Mutating a minibinder against SecB

The site on SecB, the protein-export chaperone from Flavobacteriaceae, poses a problem of mixed chemistry. Its strands and helices carry greasy side chains among charged and polar ones, and a binder has to bury the former without stranding the latter. Every structure and binding effect described here was predicted by computer, and none was measured.

The target: MALSQFQFLGYKILKSIIELDETISENSGLEIGFKTSGTVNKNDLTFDLNLSVIIKNSENTLNIEINSLGNFKFEPVDDIDDISNFFYLNASAILFPYIRAYIGTLTNLSGLKAINLPTLNLTNLAEDLKKNTIILN

The starting 70-residue minibinder: SELLSEADILELARELARYFGRQDPAAVEAFADLVRELREQGVRRDAIRIERIDLGNGSLRVEIEITPRQ

Modelled complex:
């Protein structure tokens, strides 16, 4: 029985930065970037996923940075040093909707038009996450 | 470490609303809901730093930082 025994313990927003120029109120040409990294603890069987979202407009009058953390627990795996891409895909798919909702809420509350993150190709995000994940004892 | 009380939530919400120039009661309550979400994430009062930085010429930066706990 190798079905996912992957438990989401919760998430936290670690940092929210909104920079805006009050003299220019229009948003045009948004560029949205994502960075992921992670930490697997072999002894605790936990996974911490860091997801950062950076949003800028073409005029450089808006800059948003959101740093978040997702906490997961997982069941023992056959090879902890070669964890499946499916692991990272699932973790990313669980965390991302919460961060999307947070950003939409925060941007609306700050007086901006709400920014809804686009649907992402989570496969690419998961591949980057795997590359940026360290495994600790 | 201090748990977020309802009074702490409203204090932080009013601070955020003031920083963004959105001090009407509805905006304050909406910011309070955002801060209550941090409480549901297990964030304590002493882990929260909120800062407004006036960048000049009407530009501003608002930072919300949460220090992780072990």
């Amino acid at each position: 029985m190798a079905l996912s025994q992957f438990q989401f313990l919760g998430y936290k927003i670690l940092k929210s930065i909104i920079e805006l120029d009050e003299t220019i109120s229009e948003n045009s040409g948004l560029e949205i970037g994502f960075k992921t990294s992670g930490t697997v603890n072999k002894n605790d069987l936990t996974f911490d996923l860091n997801l950062s979202v950076i949003i800028k407009n073409s005029e450089n009058t808006l800059n948003i940075e959101i740093n978040s953390l997702g906490n997961f627990k997982f069941e023992p795996v056959d090879d902890i040093d070669d964890i499946s891409n499916f692991f990272y895909l699932n973790a990313s798919a669980i965390l991302f909707p919460y961060i999307r909702a947070y950003i939409g809420t925060l941007t609306n509350l700050s007086g901006l038009k709400a920014i809804n993150l686009p649907t992402l190709n989570l496969t690419n995000l998961a591949e980057d996450l795997k590359k940026n994940t360290i495994i600790l004892n | 470490s201090e748990l977020l009380s309802e009074a702490d939530i409203l204090e932080l919400a009013r601070e955020l609303a003031r920083y963004f120039g959105r001090q009407d009661p509805a905006a304050v309550e909406a910011f309070a809901d955002l801060v209550r979400e941090l409480r549901e994430q297990g964030v304590r009062r002493d882990a929260i730093r909120i800062e407004r930085i006036d960048l000049g010429n009407g530009s501003l930066r608002v930072e919300i930082e949460i220090t992780p706990r072990q």

This design had no reliable pose on SecB. Each mutant was compared with the parent sequence, meaning the best design up to that point.

1. Binder Gln41 to Trp put a large aromatic ring in the second helix, at a position with no dependable contacts. The mutant underperformed in silico. Its placement remained uncertain, leaving no structural explanation.

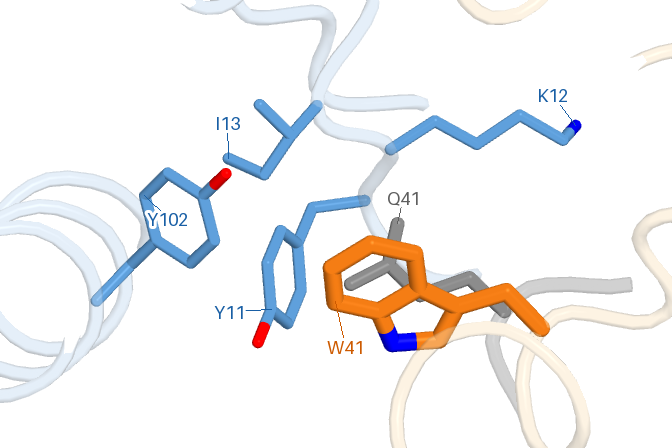
Gln41 to Trp near target Tyr11, Lys12, Ile13 and Tyr102, with the old side chain gray, the new one orange and target residues blue. Only one of the repeated predictions is pictured each time, with dashes for its possible hydrogen bonds; the description keeps to bonds found in a majority of the models.

2. Binder Gln41 to Arg gave the same position a positive charge. This was inferior by the score and still lacked a settled pose, so glutamine stayed.

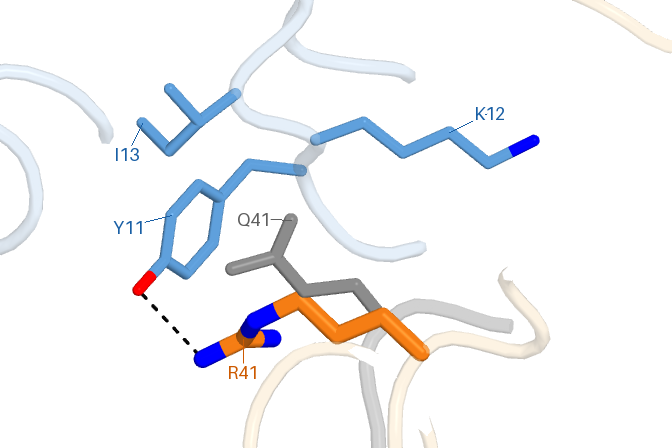
Gln41 to Arg near target Tyr11, Lys12 and Ile13.

3. Binder Asn57 to Ile made a polar loop residue with no established partner hydrophobic. It underperformed in silico, again without a credible pose. Loops often accommodate asparagine more easily than isoleucine, which may have mattered.

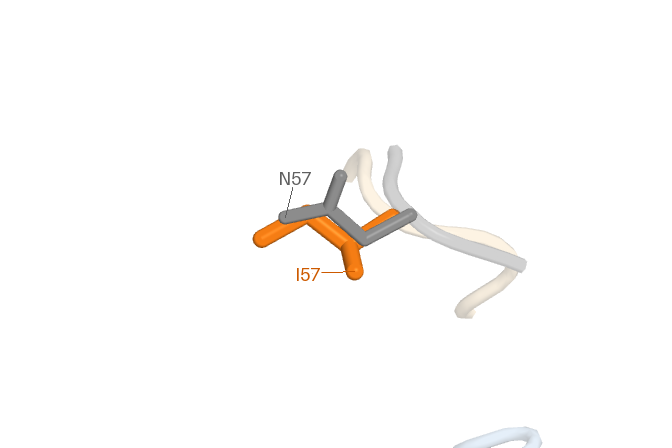
Asn57 to Ile, with no target residue close enough to draw.

4. Binder Ala30 to Phe enlarged a small residue of the second helix, also without known contacts. The result was inferior by the score, and the added hydrophobic surface secured no definite placement.

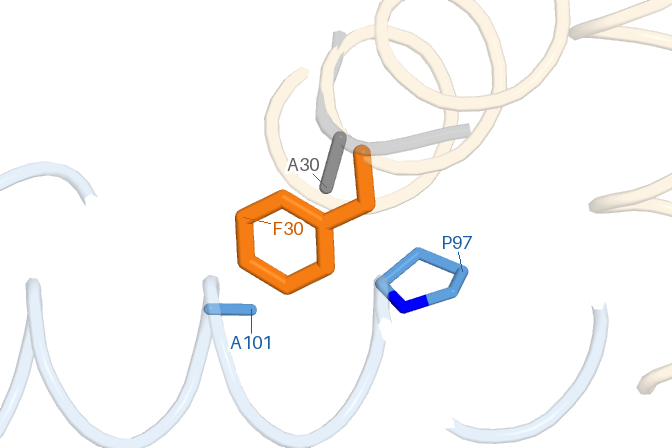
Ala30 to Phe near target Pro97 and Ala101, with the old binder laid onto the new pose.

5. Binder Leu60 to Glu put an acid in the second strand, where the leucine had no assignable partner. The mutant underperformed in silico and its pose stayed unresolved. A charge may have been unwelcome at this hydrophobic position.

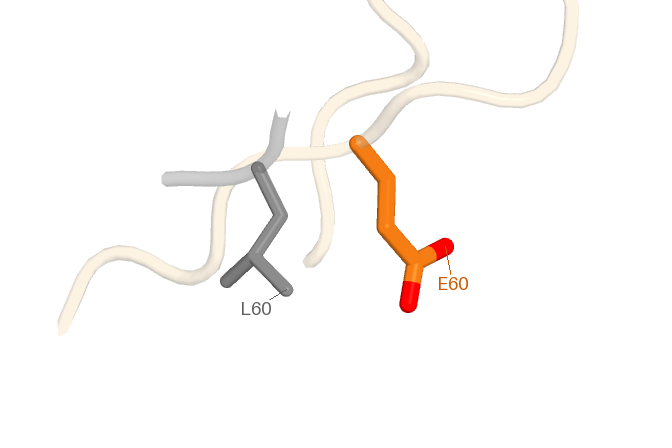
Leu60 to Glu, with the old binder laid onto the new pose and no target residue close enough to draw.

6. Binder Leu60 to Phe replaced the same leucine with an aromatic ring. It was far superior by the score and became the parent sequence. A defined pose emerged, with Phe60 lying against target Leu20 and Glu22 and its backbone hydrogen-bonded to that of Leu20. The broad, nonpolar ring probably helped hold the two strands in register, which neither leucine nor glutamate had achieved.

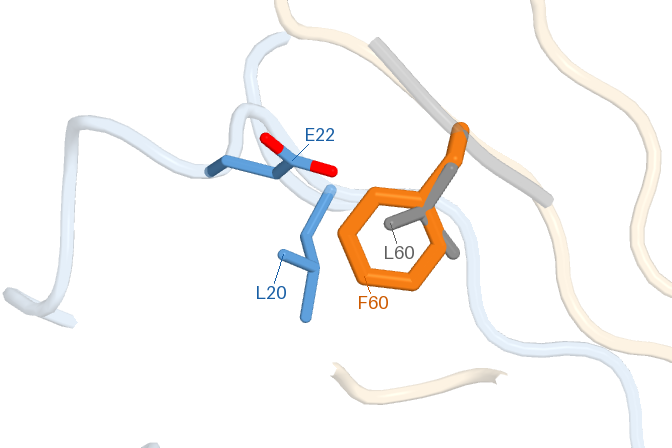
Leu60 to Phe beside target Leu20 and Glu22.

7. Binder Ile64 to Met and Ile66 to Arg came together in the second strand. The isoleucines had rested on target Ser16 and Leu14 respectively, pairing with their backbones. The mutant underperformed badly in silico. The old contacts survived, while Met64 also reached target Leu106, Arg66 reached target Lys12, and binder Glu37 gained a hydrogen bond to target Tyr11. Losing β-branched residues, which favor strands, or bringing arginine near lysine could have outweighed these additions, but neither mutation was tested alone.

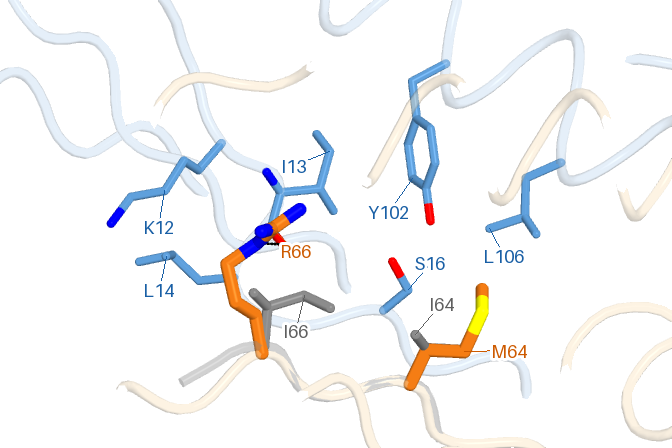
Ile64 to Met and Ile66 to Arg among target Lys12, Leu14, Ser16 and Leu106.

8. Binder Arg22 to Lys was combined with Ser59 to Glu. The loop arginine had hydrogen-bonded to the backbone of target Asn108 and Leu109, while the strand serine only grazed target Leu20 and Asp21. The pair was inferior by the score. Lys22 lost those bonds and merely brushed target Leu109, Ser110 and Gly111, and Glu59 pressed against the like charge of Asp21. Either the lost bonds or the repulsion could have been responsible.

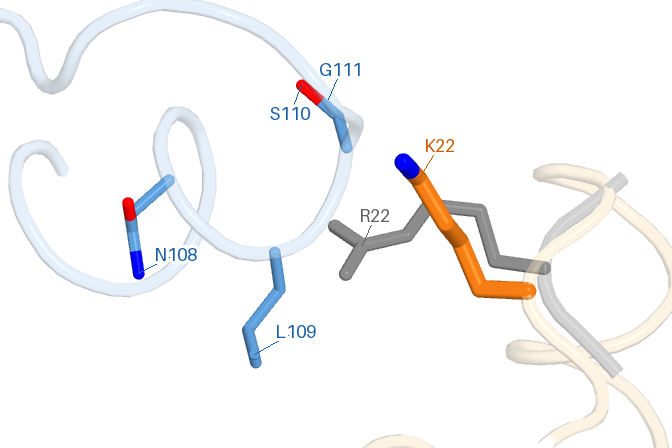
Arg22 to Lys near target Asn108, Leu109, Ser110 and Gly111.

9. Binder Glu63 to Asp shortened a strand side chain that had leaned on target Ile17. It underperformed in silico. Aspartate made only glancing contact with target Ser16 and Ile17, suggesting that charge without glutamate's reach was not enough.

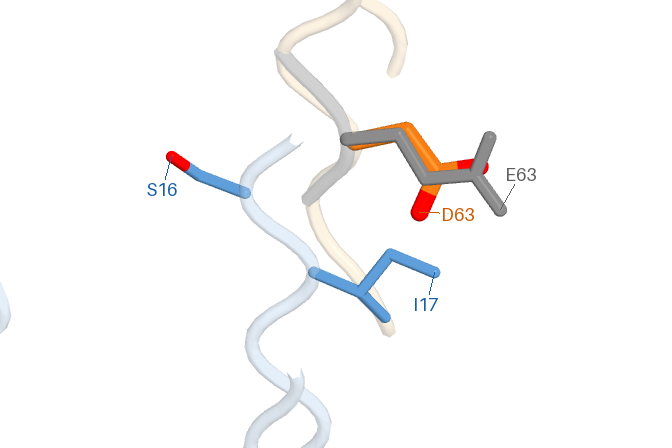
Glu63 to Asp beside target Ser16 and Ile17.

10. Binder Ile66 to Val trimmed the residue that lay against target Leu14 and paired with its backbone. This mutant outperformed the parent sequence in silico and replaced it. Both interactions persisted, so the contacts did not explain the gain. Valine may simply have fitted more comfortably while remaining hydrophobic and β-branched.

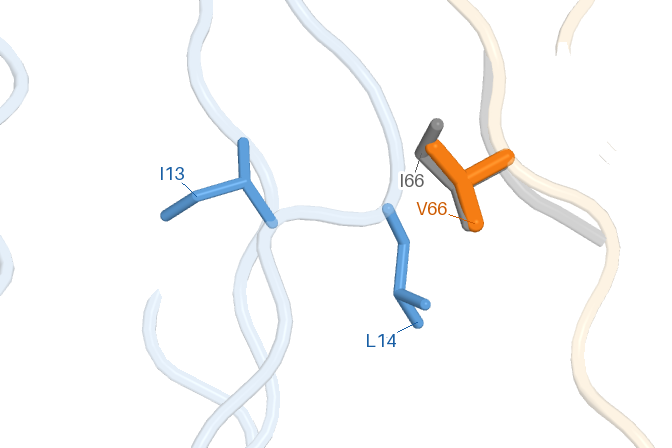
Ile66 to Val beside target Ile13 and Leu14.

11. Binder Glu63 to Ile exchanged the acid resting on target Ile17 for a hydrocarbon. It was inferior by the score. Isoleucine still packed against Ile17, so glutamate seemed to contribute something beyond that contact, perhaps its charge.

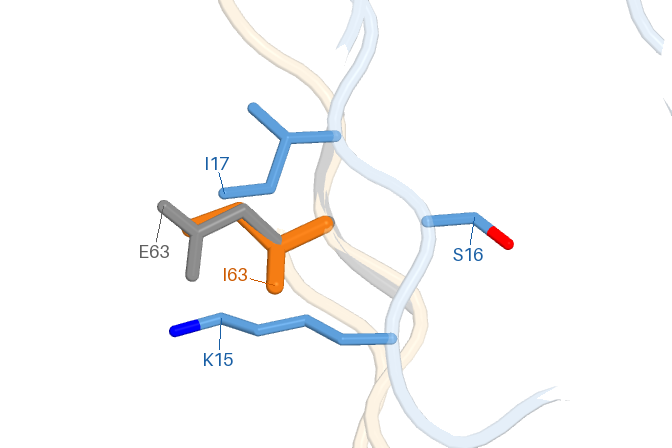
Glu63 to Ile near target Lys15, Ser16 and Ile17.

12. Binder Glu63 to Arg reversed the charge over target Ile17. The mutant was far inferior by the score, and the binder could no longer be placed reliably. Repulsion from nearby target Lys15 was one possible cause. Together, the substitutions here suggested a need for both length and negative charge, although Glu63 showed no salt bridge.

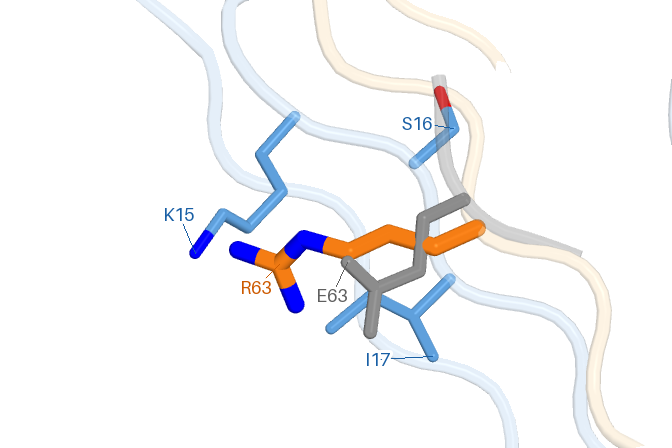
Glu63 to Arg near target Lys15, Ser16 and Ile17, with the mutant laid onto the parent pose.

13. Binder Glu37 to Asp shortened a residue of the second helix that just skimmed target Tyr11. The two designs were about level by the score, and the parent sequence was retained. Aspartate kept no consistent target contact, so the original touch had probably contributed little.

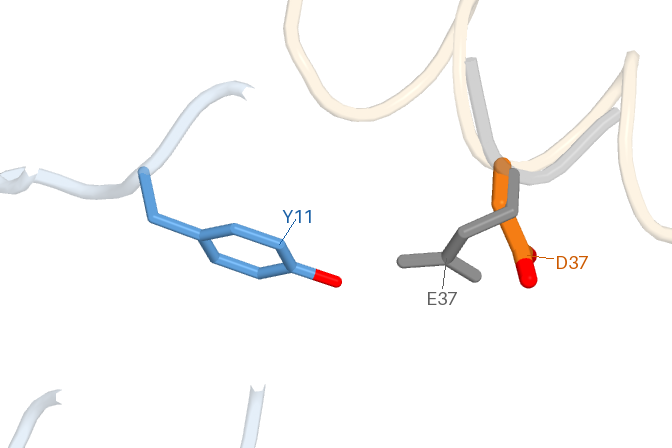
Glu37 to Asp near target Tyr11.

14. Binder Phe20 to Met, in the first helix, replaced a ring that sat against target Ile18 and Ser110. The mutant underperformed in silico. Methionine touched the same residues, so the difference may have lain in shape, with a rigid ring filling the space better than a flexible chain.

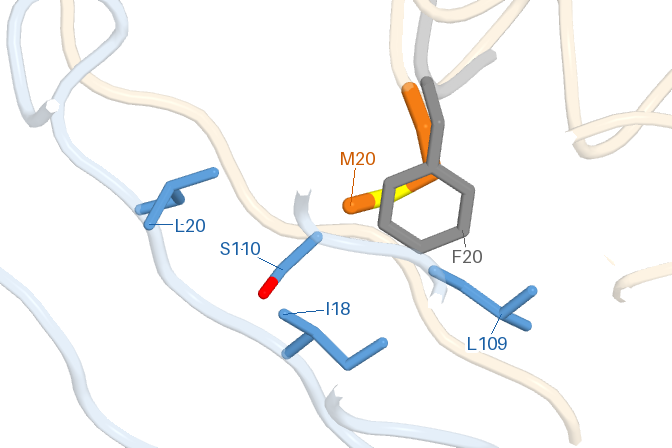
Phe20 to Met among target Ile18, Leu20, Leu109 and Ser110.

15. Binder Gly58 to Ile was paired with Glu65 to Asp. The loop glycine had made a backbone hydrogen bond with target Glu22, and the strand glutamate had lightly touched target Leu14 and Lys15. This mutant was far inferior by the score and lost its defined pose. Isoleucine may have strained a turn that needed glycine, and aspartate is a poor strand former, but their effects could not be separated.

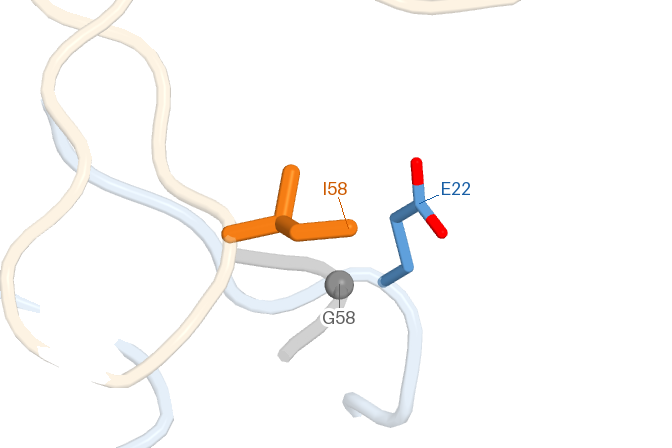
Gly58 to Ile near target Glu22.

16. Binder Ser59 to Arg came with Pro68 to Leu. The serine had only brushed target Leu20, Asp21 and Glu22, and the loop proline had scarcely reached target Leu14. The mutant outperformed the parent sequence in silico and was kept. Arg59 formed a salt bridge with target Glu19, hydrogen-bonded to the backbone of target Asn60, and lay against target Glu19, Asp21 and Thr61. Leu68 settled on target Lys12 and Leu14. A positive charge plausibly suited the acidic patch and leucine added hydrophobic contact, though neither could be credited alone.

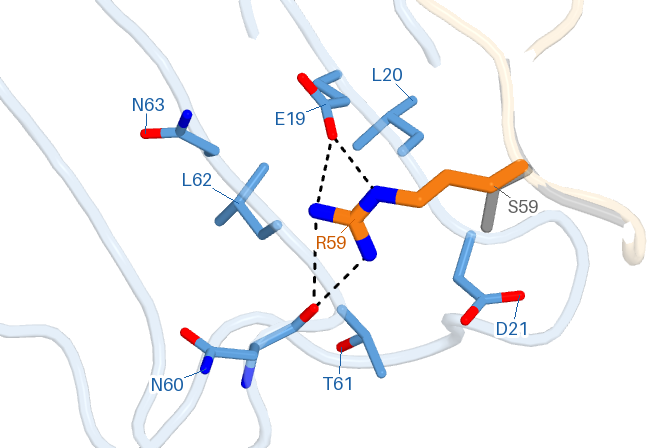
Ser59 to Arg near target Glu19, Asp21, Asn60 and Thr61.

That mutant was the best overall, carrying Ser59 to Arg, Leu60 to Phe, Ile66 to Val and Pro68 to Leu. It was far superior to the start by the score, and its interface was predicted with confidence.

The final binder: SELLSEADILELARELARYFGRQDPAAVEAFADLVRELREQGVRRDAIRIERIDLGNGRFRVEIEVTLRQ

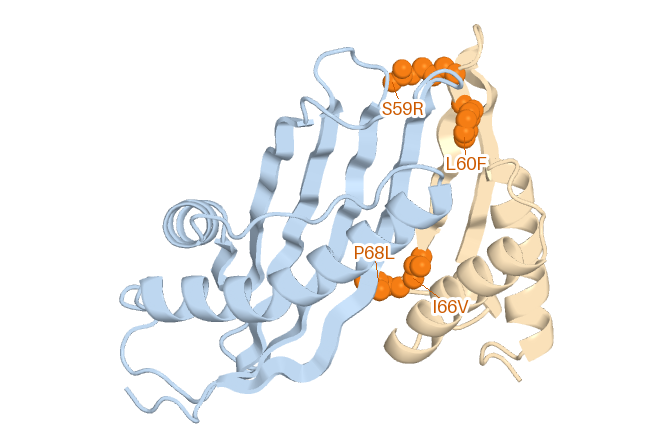
The final complex, with the target pale blue, the binder pale orange and side chains that differ from the start as orange spheres.

The predictions favored a binder that extended the target's sheet, with the backbones of binder Gly58, Phe60, Val62, Ile64 and Val66 pairing with target Glu22, Leu20, Ile18, Ser16 and Leu14. Along this stretch they preferred an aromatic ring at binder position 60, a long acid at 63 and a small branched hydrophobe at 66. Binder Arg59 and Arg61 complemented target Glu19, and binder Leu68 covered target Lys12 and Leu14.

Outside that strand, the favored design kept binder Phe20 against target Ile18 and Ser110, and binder Arg22 bonded to the backbone of target Leu109. Binder Phe31 and Leu34, both untested, supplied hydrophobic contact with the target helix around Leu109, while binder Gln41 bonded to the backbone of target Ile13.

The predictions argued against shortening, neutralizing or reversing the charge of binder Glu63, and against trading the ring at binder position 20 for methionine. Less certainly, since these mutations came in pairs, they discouraged an acid facing target Asp21, lysine at binder position 22, long side chains at 64 and 66, bulk at 58 and aspartate at 65.